# A minibinder for the MGS-like domain of carbamoyl phosphate synthase

The binder covered a largely nonpolar surface, formed by a helix and its neighboring loops and bordered by charged side chains, on the MGS-like domain of the carbamoyl phosphate synthase large chain from Symbiobacterium thermophilum. All structures and binding effects described here were computed rather than measured.

Target sequence: VRVPHRGTVLFTVADRDKAEAMGLARQFSDLGYRIVATTGTARALQACAIPAERVNKVSEGAPAIPDLIRAGKIDLVINTLTRGRDAHRDGFIIRRTAVEHGVPTLTSLDTARAVLTVLSSLREGEEVGISAVQDWV

Starting binder, 67 residues: PTEKELKELVKKIEKSGDKPDKKDLKKLKKYLLELAGKNRSSERLAFKLAIKVAAKYLKEMLEIFSQ

Predicted complex (target, then binder):
Amino acid sequence: VRVPHRGTVLFTVADRDKAEAMGLARQFSDLGYRIVATTGTARALQACAIPAERVNKVSEGAPAIPDLIRAGKIDLVINTLTRGRDAHRDGFIIRRTAVEHGVPTLTSLDTARAVLTVLSSLREGEEVGISAVQDWV
Amino acid sequence: PTEKELKELVKKIEKSGDKPDKKDLKKLKKYLLELAGKNRSSERLAFKLAIKVAAKYLKEMLEIFSQ
């Protein structure tokens, strides 16, 4: 089975953000990204019929999200801030590990939506990738 | 462009502090589009680097890639 051309996106979002995140995750999936998510987010994604693989928080055992980041298996992290000290600590570890390994982390769904606009434009150019049109200008 | 040329342009843009040179961003768009259509390895790199720059210079990238 071939790995998706565009990479893997981790979704780990606060409960209040899950509904909006589902629409964004569908757009990433439509662009050819593989979606991985923490348990609650993965359940929400799967309930919306969005293919998603559940991945472990640090507290849930290895391999956990930081292990996956260190192994180069995650290309973008979408992590919205959750309420509560324990959820904050998990998010901090994920963001720190991502920074250490050069993996972009978005903490706002508005930012993720804007990134999708850029990526959609890039895909559109790829579809006309032999496109002399761009060279005519 | 080569993958090396793309990576070097991205490094230049990332060193721009608050506001990257718009000329560099236009060149980045051109390079990303060319490499995204070339082969599977270049496509993955182009999308990875697009995310990396957009995460840092979102408004500027949105302007260059969107109307």
């Amino acid at each position: 089975v071939r790995v998706p051309h565009r990479g893997t996106v981790l979704f780990t979002v606060a409960d209040r953000d899950k509904a909006e995140a589902m629409g964004l995750a569908r757009q990433f999936s439509d662009l050819g990204y593989r979606i991985v998510a923490t348990t609650g987010t993965a359940r929400a994604l799967q309930a919306c019929a969005i293919p998603a693989e559940r991945v472990n928080k640090v507290s849930e055992g290895a391999p956990a999200i930081p292990d996956l980041i260190r192994a180069g298996k995650i290309d973008l992290v979408i992590n919205t801030l959750t309420r509560g000290r324990d959820a904050h600590r998990d998010g901090f570890i994920i963001r720190r590990t991502a920074v250490e390994h050069g993996v972009p982390t978005l903490t706002s769904l508005d930012t993720a939506r804007a990134v999708l606009t850029v990526l959609s434009s890039l895909r559109e150019g790829e579809e006309v990738g032999i496109s002399a049109v761009q060279d005519w200008v | 462009p080569t993958e090396k040329e793309l990576k070097e342009l991205v490094k230049k843009i990332e060193k721009s502090g608050d506001k990257p040179d718009k000329k560099d961003l236009k060149k980045l768009k051109k390079y990303l589009l060319e490499l995204a259509g070339k082969n599977r390895s270049s496509e993955r790199l182009a999308f990875k680097l697009a995310i990396k720059v957009a995460a840092k210079y979102l408004k500027e990238m949105l302007e260059i890639f969107s109307q």

Binder helix 2 initially met target L122 and G125. Helix 3 ran from target R6 and E126 to a hydrophobic patch formed by Y33, L76, P104 and L119, and helix 4 lay along target T111 to S121. Each design introduced mutations into the running best, initially the starting binder, and was compared with it.

## Helix 3 and its flanking contacts

In simulations of the complex, the R44→H, F47→I, L62→Y design was predicted to bind far less favorably than the running best. No reliable pose emerged. Binder F47 had packed against target R6, L122 and R123, and L62 against target T117, while R44 had only grazed the loop around target R6. Losing the broad aromatic ring may have mattered, but the three mutations could not be separated.

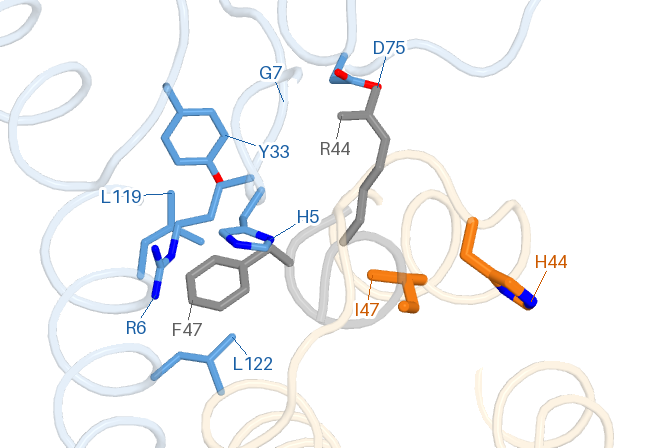
F47→I and R44→H laid onto the earlier pose near target R6, D75 and L122, with old side chains gray, new ones orange and target residues blue. These views use one predicted model apiece and draw its polar contacts as dashes; the text counts only contacts that most of the models share.

A36→R, E43→H and R44→T together were a probable impairment of predicted binding. The binder adopted a different pose, in which R36 formed a salt bridge with target D110 but also lay against the like-charged R113. The packing of A36 on target L122 and the salt bridge from E43 to target R6 were gone, and neither H43 nor T44 found a steady partner.

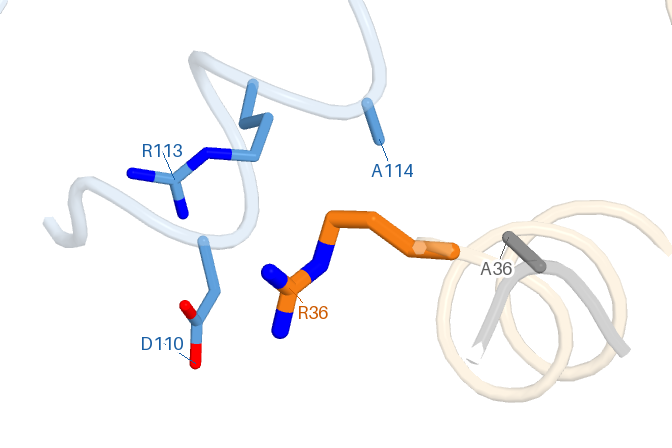
A36→R near target D110, R113 and A114, with the old binder laid onto the new pose.

The binder with R40→W, A54→Y and F65→V was expected to bind much less avidly than the running best. Its placement on the target was uncertain. R40 had lacked a steady contact, A54 had brushed target V115, and F65 had covered target V118 and S121. A valine too short to cover that surface, or a tyrosine too large for position 54, could have been responsible.

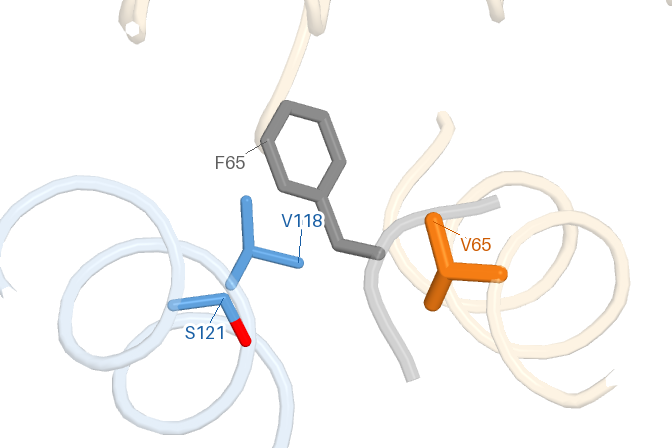
F65→V laid onto the earlier pose beside target V118 and S121.

After R40→E, K48→R and A54→T, the modelled interface was plausibly more stable, and this design became the running best. Whereas K48 had scarcely reached target D75, R48 formed a salt bridge with it, hydrogen-bonded to the backbone of target I74 and packed on P104, as suits a guanidinium group with several donors. T54 packed on target A114 and V115, and E40 only grazed target H5. The pose shifted, moving binder F47 from target R6, L122 and R123 toward D75. No single mutation could be credited.

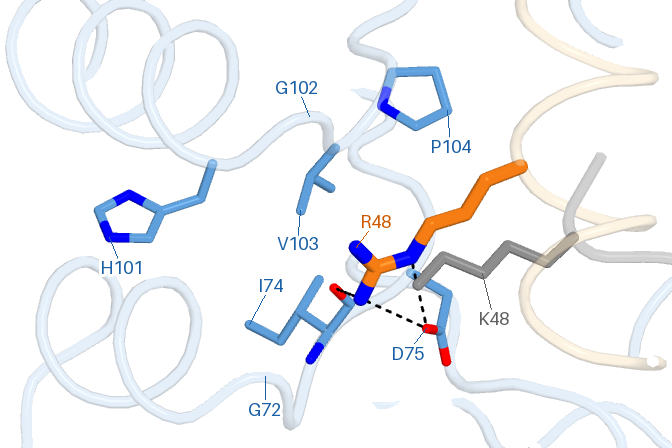
K48→R beside target I74, D75 and P104.

The T54→V design was computed to bind less favorably than the running best. Valine kept the contacts with target A114 and V115 and added V118, but binder M61 lost its own packing on V118. Because the two side chains are similar in size, the result suggested that replacing the hydroxyl with a methyl disturbed the local fit.

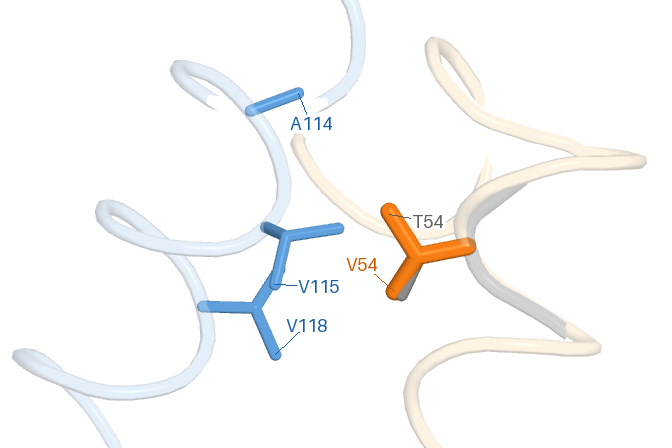
T54→V against target A114, V115 and V118.

L32→M with E43→S gave a probable improvement in predicted binding, and both were carried forward. E43 had formed salt bridges with target R6 and R123 but lay close to the like-charged E126. The small, neutral S43 instead hydrogen-bonded to E126, and binder F47 returned to target R6, L122 and R123. M32 touched target L122 more lightly than leucine had, and binder R44 lost its bonds to target G72 and D75. Relief of charge repulsion was a reasonable explanation, although the serine was not tested alone.

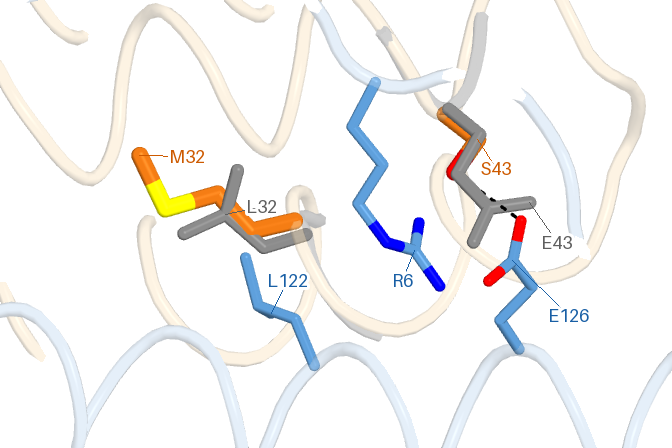
E43→S and L32→M near target R6, L122 and E126, with the old binder laid onto the new pose.

## The surface around target P104 and T111

The binder with K52→R was predicted to bind about as avidly as the running best, which was retained. Both side chains made only glancing contact with target P104, so the exchange of one positive group for another apparently altered little.

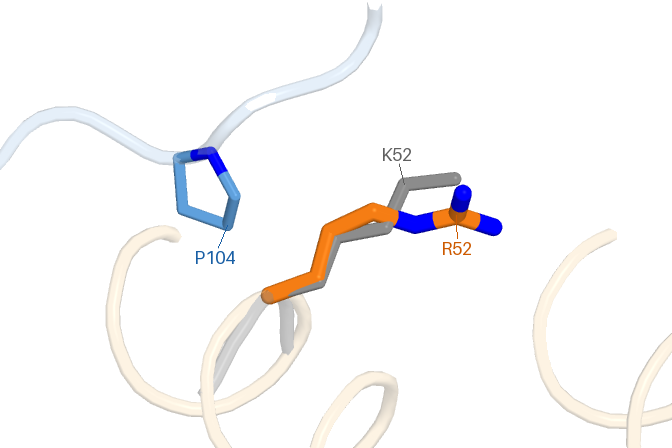
K52→R near target P104.

With L58→P, the modelled interface was plausibly more stable, and the proline was carried forward. Leucine in helix 4 had packed on target T111 and A114, whereas proline packed on T111 alone. The contacts did not explain the gain. A compact side chain may have fitted better, or the ring may have steadied the backbone, since proline is often accommodated near the start of a helix.

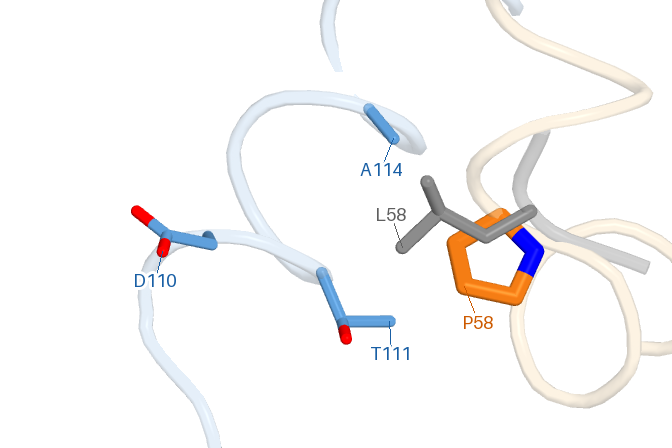
L58→P beside target D110, T111 and A114.

## The surface around target L122

In simulations, the L33→V, F47→Y design was predicted to bind about as favorably as the running best, and it was not adopted. Y47 kept the packing on target R6, L119 and L122 and added hydrogen bonds to R6, E126 and the backbone of R123. However, binder position 33 moved from target L122 to G125, and binder A36 also left L122. Polar gains may have offset the loss of nonpolar packing.

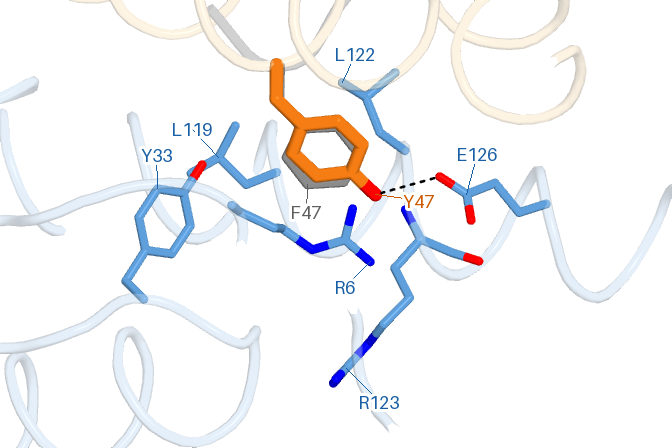
F47→Y among target R6, L119, L122, R123 and E126.

A46→L was a probable large impairment of predicted binding. Like alanine, leucine hardly contacted target L122, but its neighbors rearranged: binder A36 lost L122, and F47 lost both R6 and L122. New contacts, including M32 on target L122 and a salt bridge from R44 to target D75, did not compensate. The added bulk seemed to disturb the surrounding packing.

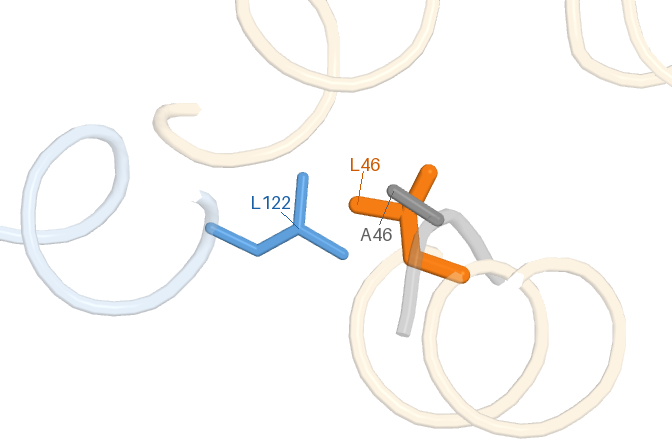
A46→L near target L122.

The binder combining A46→L with F47→I was expected to bind less avidly than the running best. L46 again stayed at the margin of target L122. I47 packed on target R6, Y33 and L119 but not on L122 or R123, and binder S43 lost its hydrogen bond to target E126. The penalty was smaller than with A46→L alone, perhaps because the smaller isoleucine left more room for the leucine.

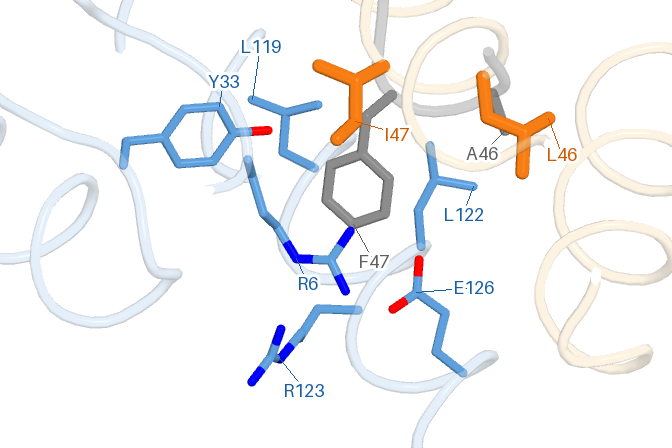
F47→I and A46→L near target R6, Y33, L119 and L122.

## Helix 4 and the adjoining core

After E40→R and P58→D, the modelled interface was plausibly as stable as before, and the running best was unchanged. Neither residue at position 40 contacted the target steadily. D58 kept the packing on target T111 and added a hydrogen bond to it, suggesting that a short polar side chain could stand in for proline.

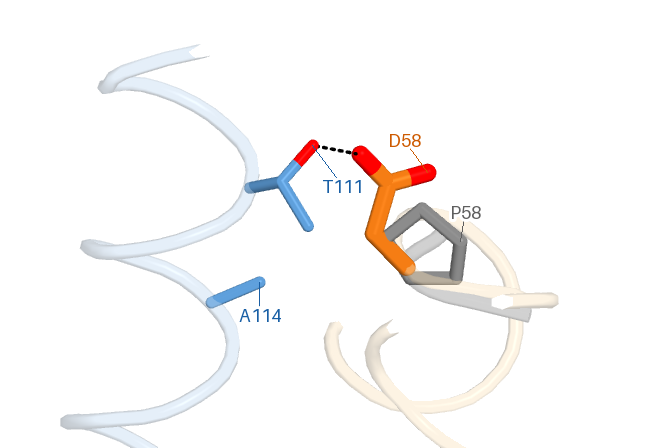
P58→D beside target T111 and A114.

The F47→Y, T54→L, L62→R design was computed to bind far less favorably than the running best. Y47 again hydrogen-bonded to target R6 and the R123 backbone. L54 reached target V118 as well as A114 and V115, as valine had, while R62 kept target A114 but lost T117. Since tyrosine had been tolerated in another design, crowding at position 54 or the charge at position 62 seemed the likelier cause.

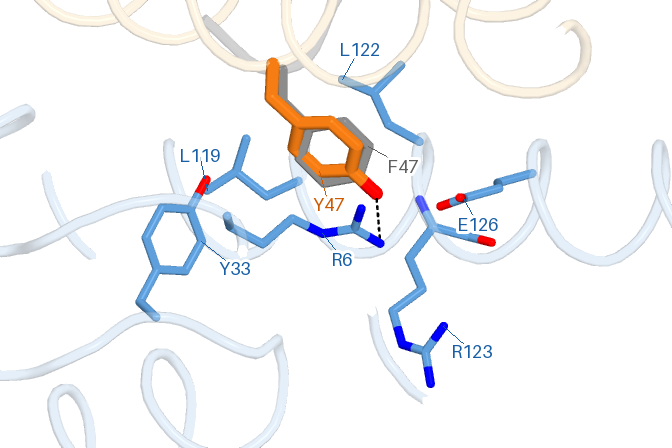
F47→Y among target R6, L119, L122 and R123.

G37→S, P58→L and L62→Q amounted to a probable large impairment of predicted binding. Position 37 remained peripheral, with serine grazing target E126 and I130. L58 regained target A114 but reversed an earlier favorable mutation. Q62, like R62, lost target T117, consistent with a preference for a nonpolar side chain there.

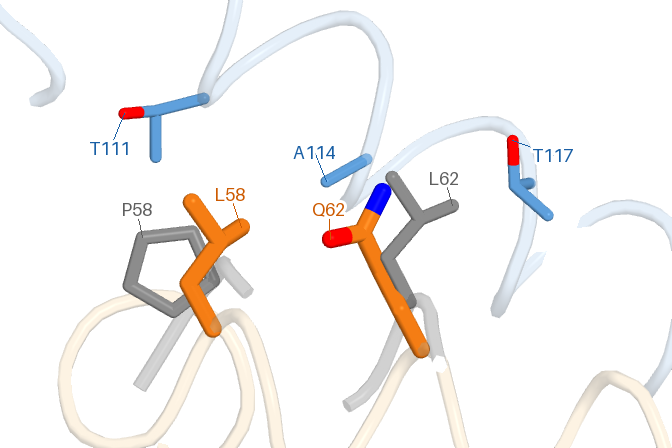
P58→L and L62→Q along target T111, A114 and T117.

The binder with A36→L, F47→L and T54→E was predicted to bind much less avidly than the running best. It could not be placed with confidence. The mutations enlarged a small residue resting on target L122, removed the ring spanning target R6 to R123, and introduced a charge beside target A114 and V115. Any of these could have disrupted the fit.

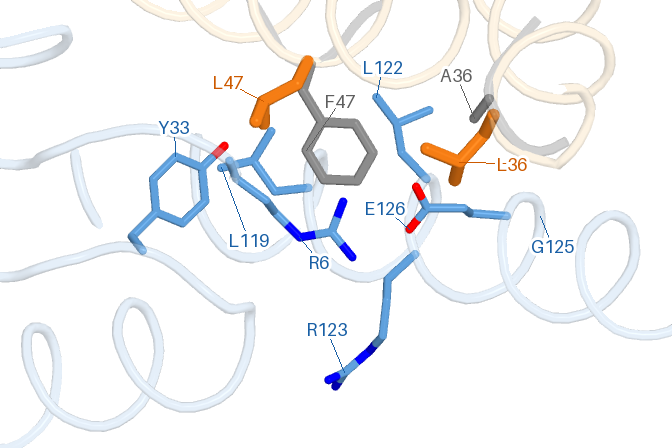
F47→L and A36→L laid onto the earlier pose near target R6, L119, L122 and R123.

With I51→M, P58→E and M61→Y, the modelled interface was plausibly far less stable. Again no dependable pose was found. I51 had filled the patch of target Y33, L76, P104 and L119, while P58 had rested on target T111 and M61 on V118. All three replacements were longer or bulkier and may have exceeded the available space.

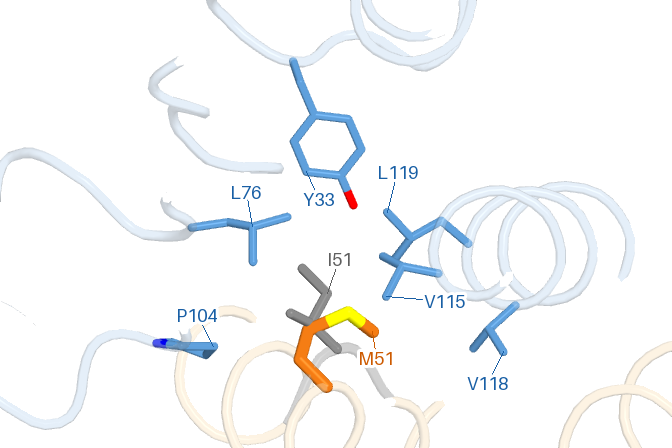
I51→M near target Y33, L76, P104 and L119.

In simulations, the A46→I, M61→A design was predicted to bind less favorably than the running best. Alanine barely reached target V118, which methionine had covered, and I46 only skimmed target L122. The pose shifted, separating binder A36 from target L122, S43 from E126 and F47 from R6. These losses resembled those with leucine at position 46, although the truncation of M61 may also have contributed.

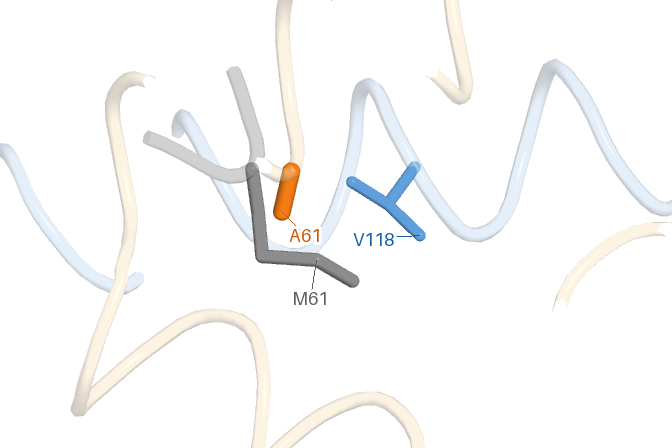
M61→A opposite target V118.

## The edges of the interface

A55→R with S66→H probably left predicted binding about unchanged, and neither was kept. R55 packed on target P104 and L106, which alanine had only brushed, but binder I51 lost target Y33 and P58 lost T111. Position 66 remained marginal to target T117. The new packing appeared to replace existing contacts rather than add to them.

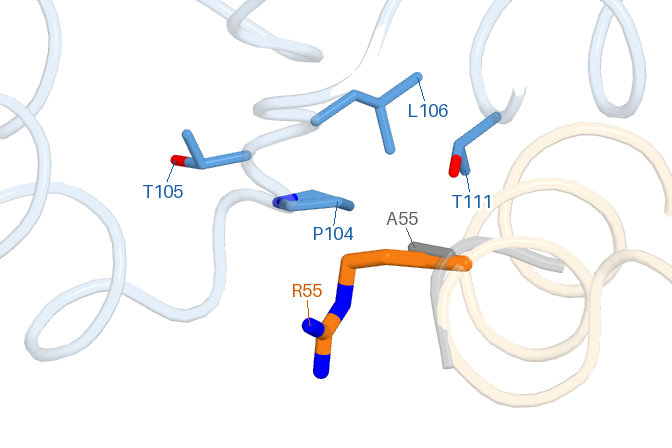
A55→R beside target P104, L106 and T111.

The binder with L33→K and A36→E was expected to bind far less avidly than the running best. K33 still packed on target L122, while E36 left it for a salt bridge with target R123. In the shifted pose, binder F47 lost target R6 and L122, and S43 lost E126. Charged groups probably suited the surroundings of L122 poorly, despite the new ion pair.

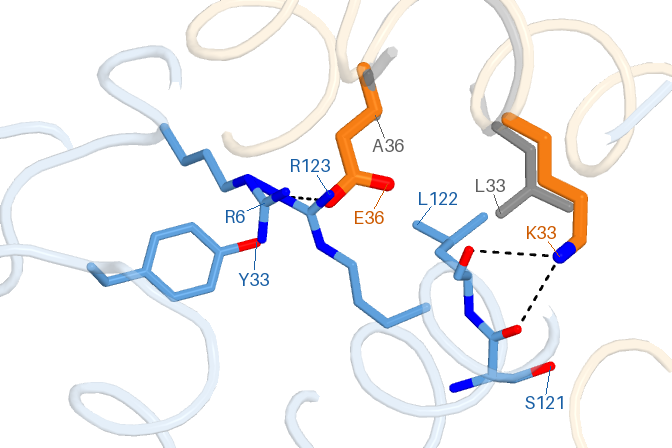
A36→E and L33→K near target L122 and R123, with the old binder laid onto the new pose.

## Requirements of the target surface

The best design overall carried L32→M, R40→E, E43→S, K48→R, A54→T and L58→P. It was predicted to bind far better than the starting binder, with a confidently modelled interface.

Final binder: PTEKELKELVKKIEKSGDKPDKKDLKKLKKYMLELAGKNESSSRLAFRLAIKVTAKYPKEMLEIFSQ

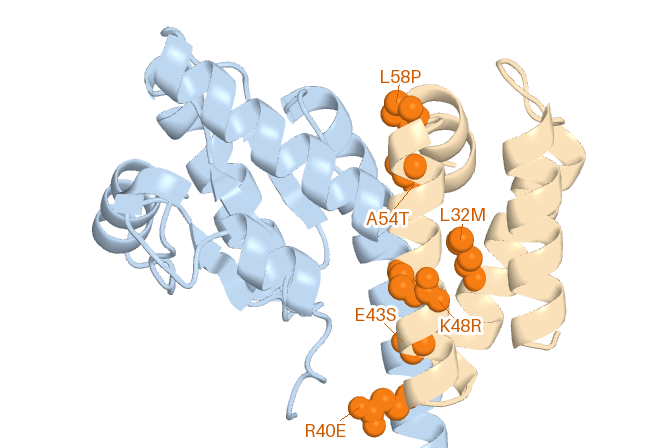
The final complex, with the target pale blue, the binder pale orange and side chains that differ from the start shown as orange spheres.

The predictions favored a mostly nonpolar interface, although many preferences were inferred from combined mutations. An aromatic residue at binder position 47 spanned target R6, L119, L122 and R123, and binder I51 filled the patch of target Y33, L76, P104 and L119. Binder L33 and the small A36 covered target L122, while M61, L62 and F65 supplied hydrophobic packing along the target helix from A114 to L122.

At the margins, the favored design had a small neutral hydrogen-bonding residue at binder position 43, facing target E126, and arginine at position 48, introduced beside target D75. Threonine was preferred to valine at binder position 54, against target A114 and V115, and proline to leucine at position 58, against target T111, where aspartate also appeared acceptable. Binder positions 40, 52, 55 and 66 seemed tolerant of the substitutions in designs that matched the running best.

The predictions disfavored bulk at binder position 46, charges at positions 33 and 36, polar replacements for L62, and smaller side chains at positions 47, 61 and 65. New salt bridges or hydrogen bonds did not ensure better predicted binding, particularly when existing packing was lost.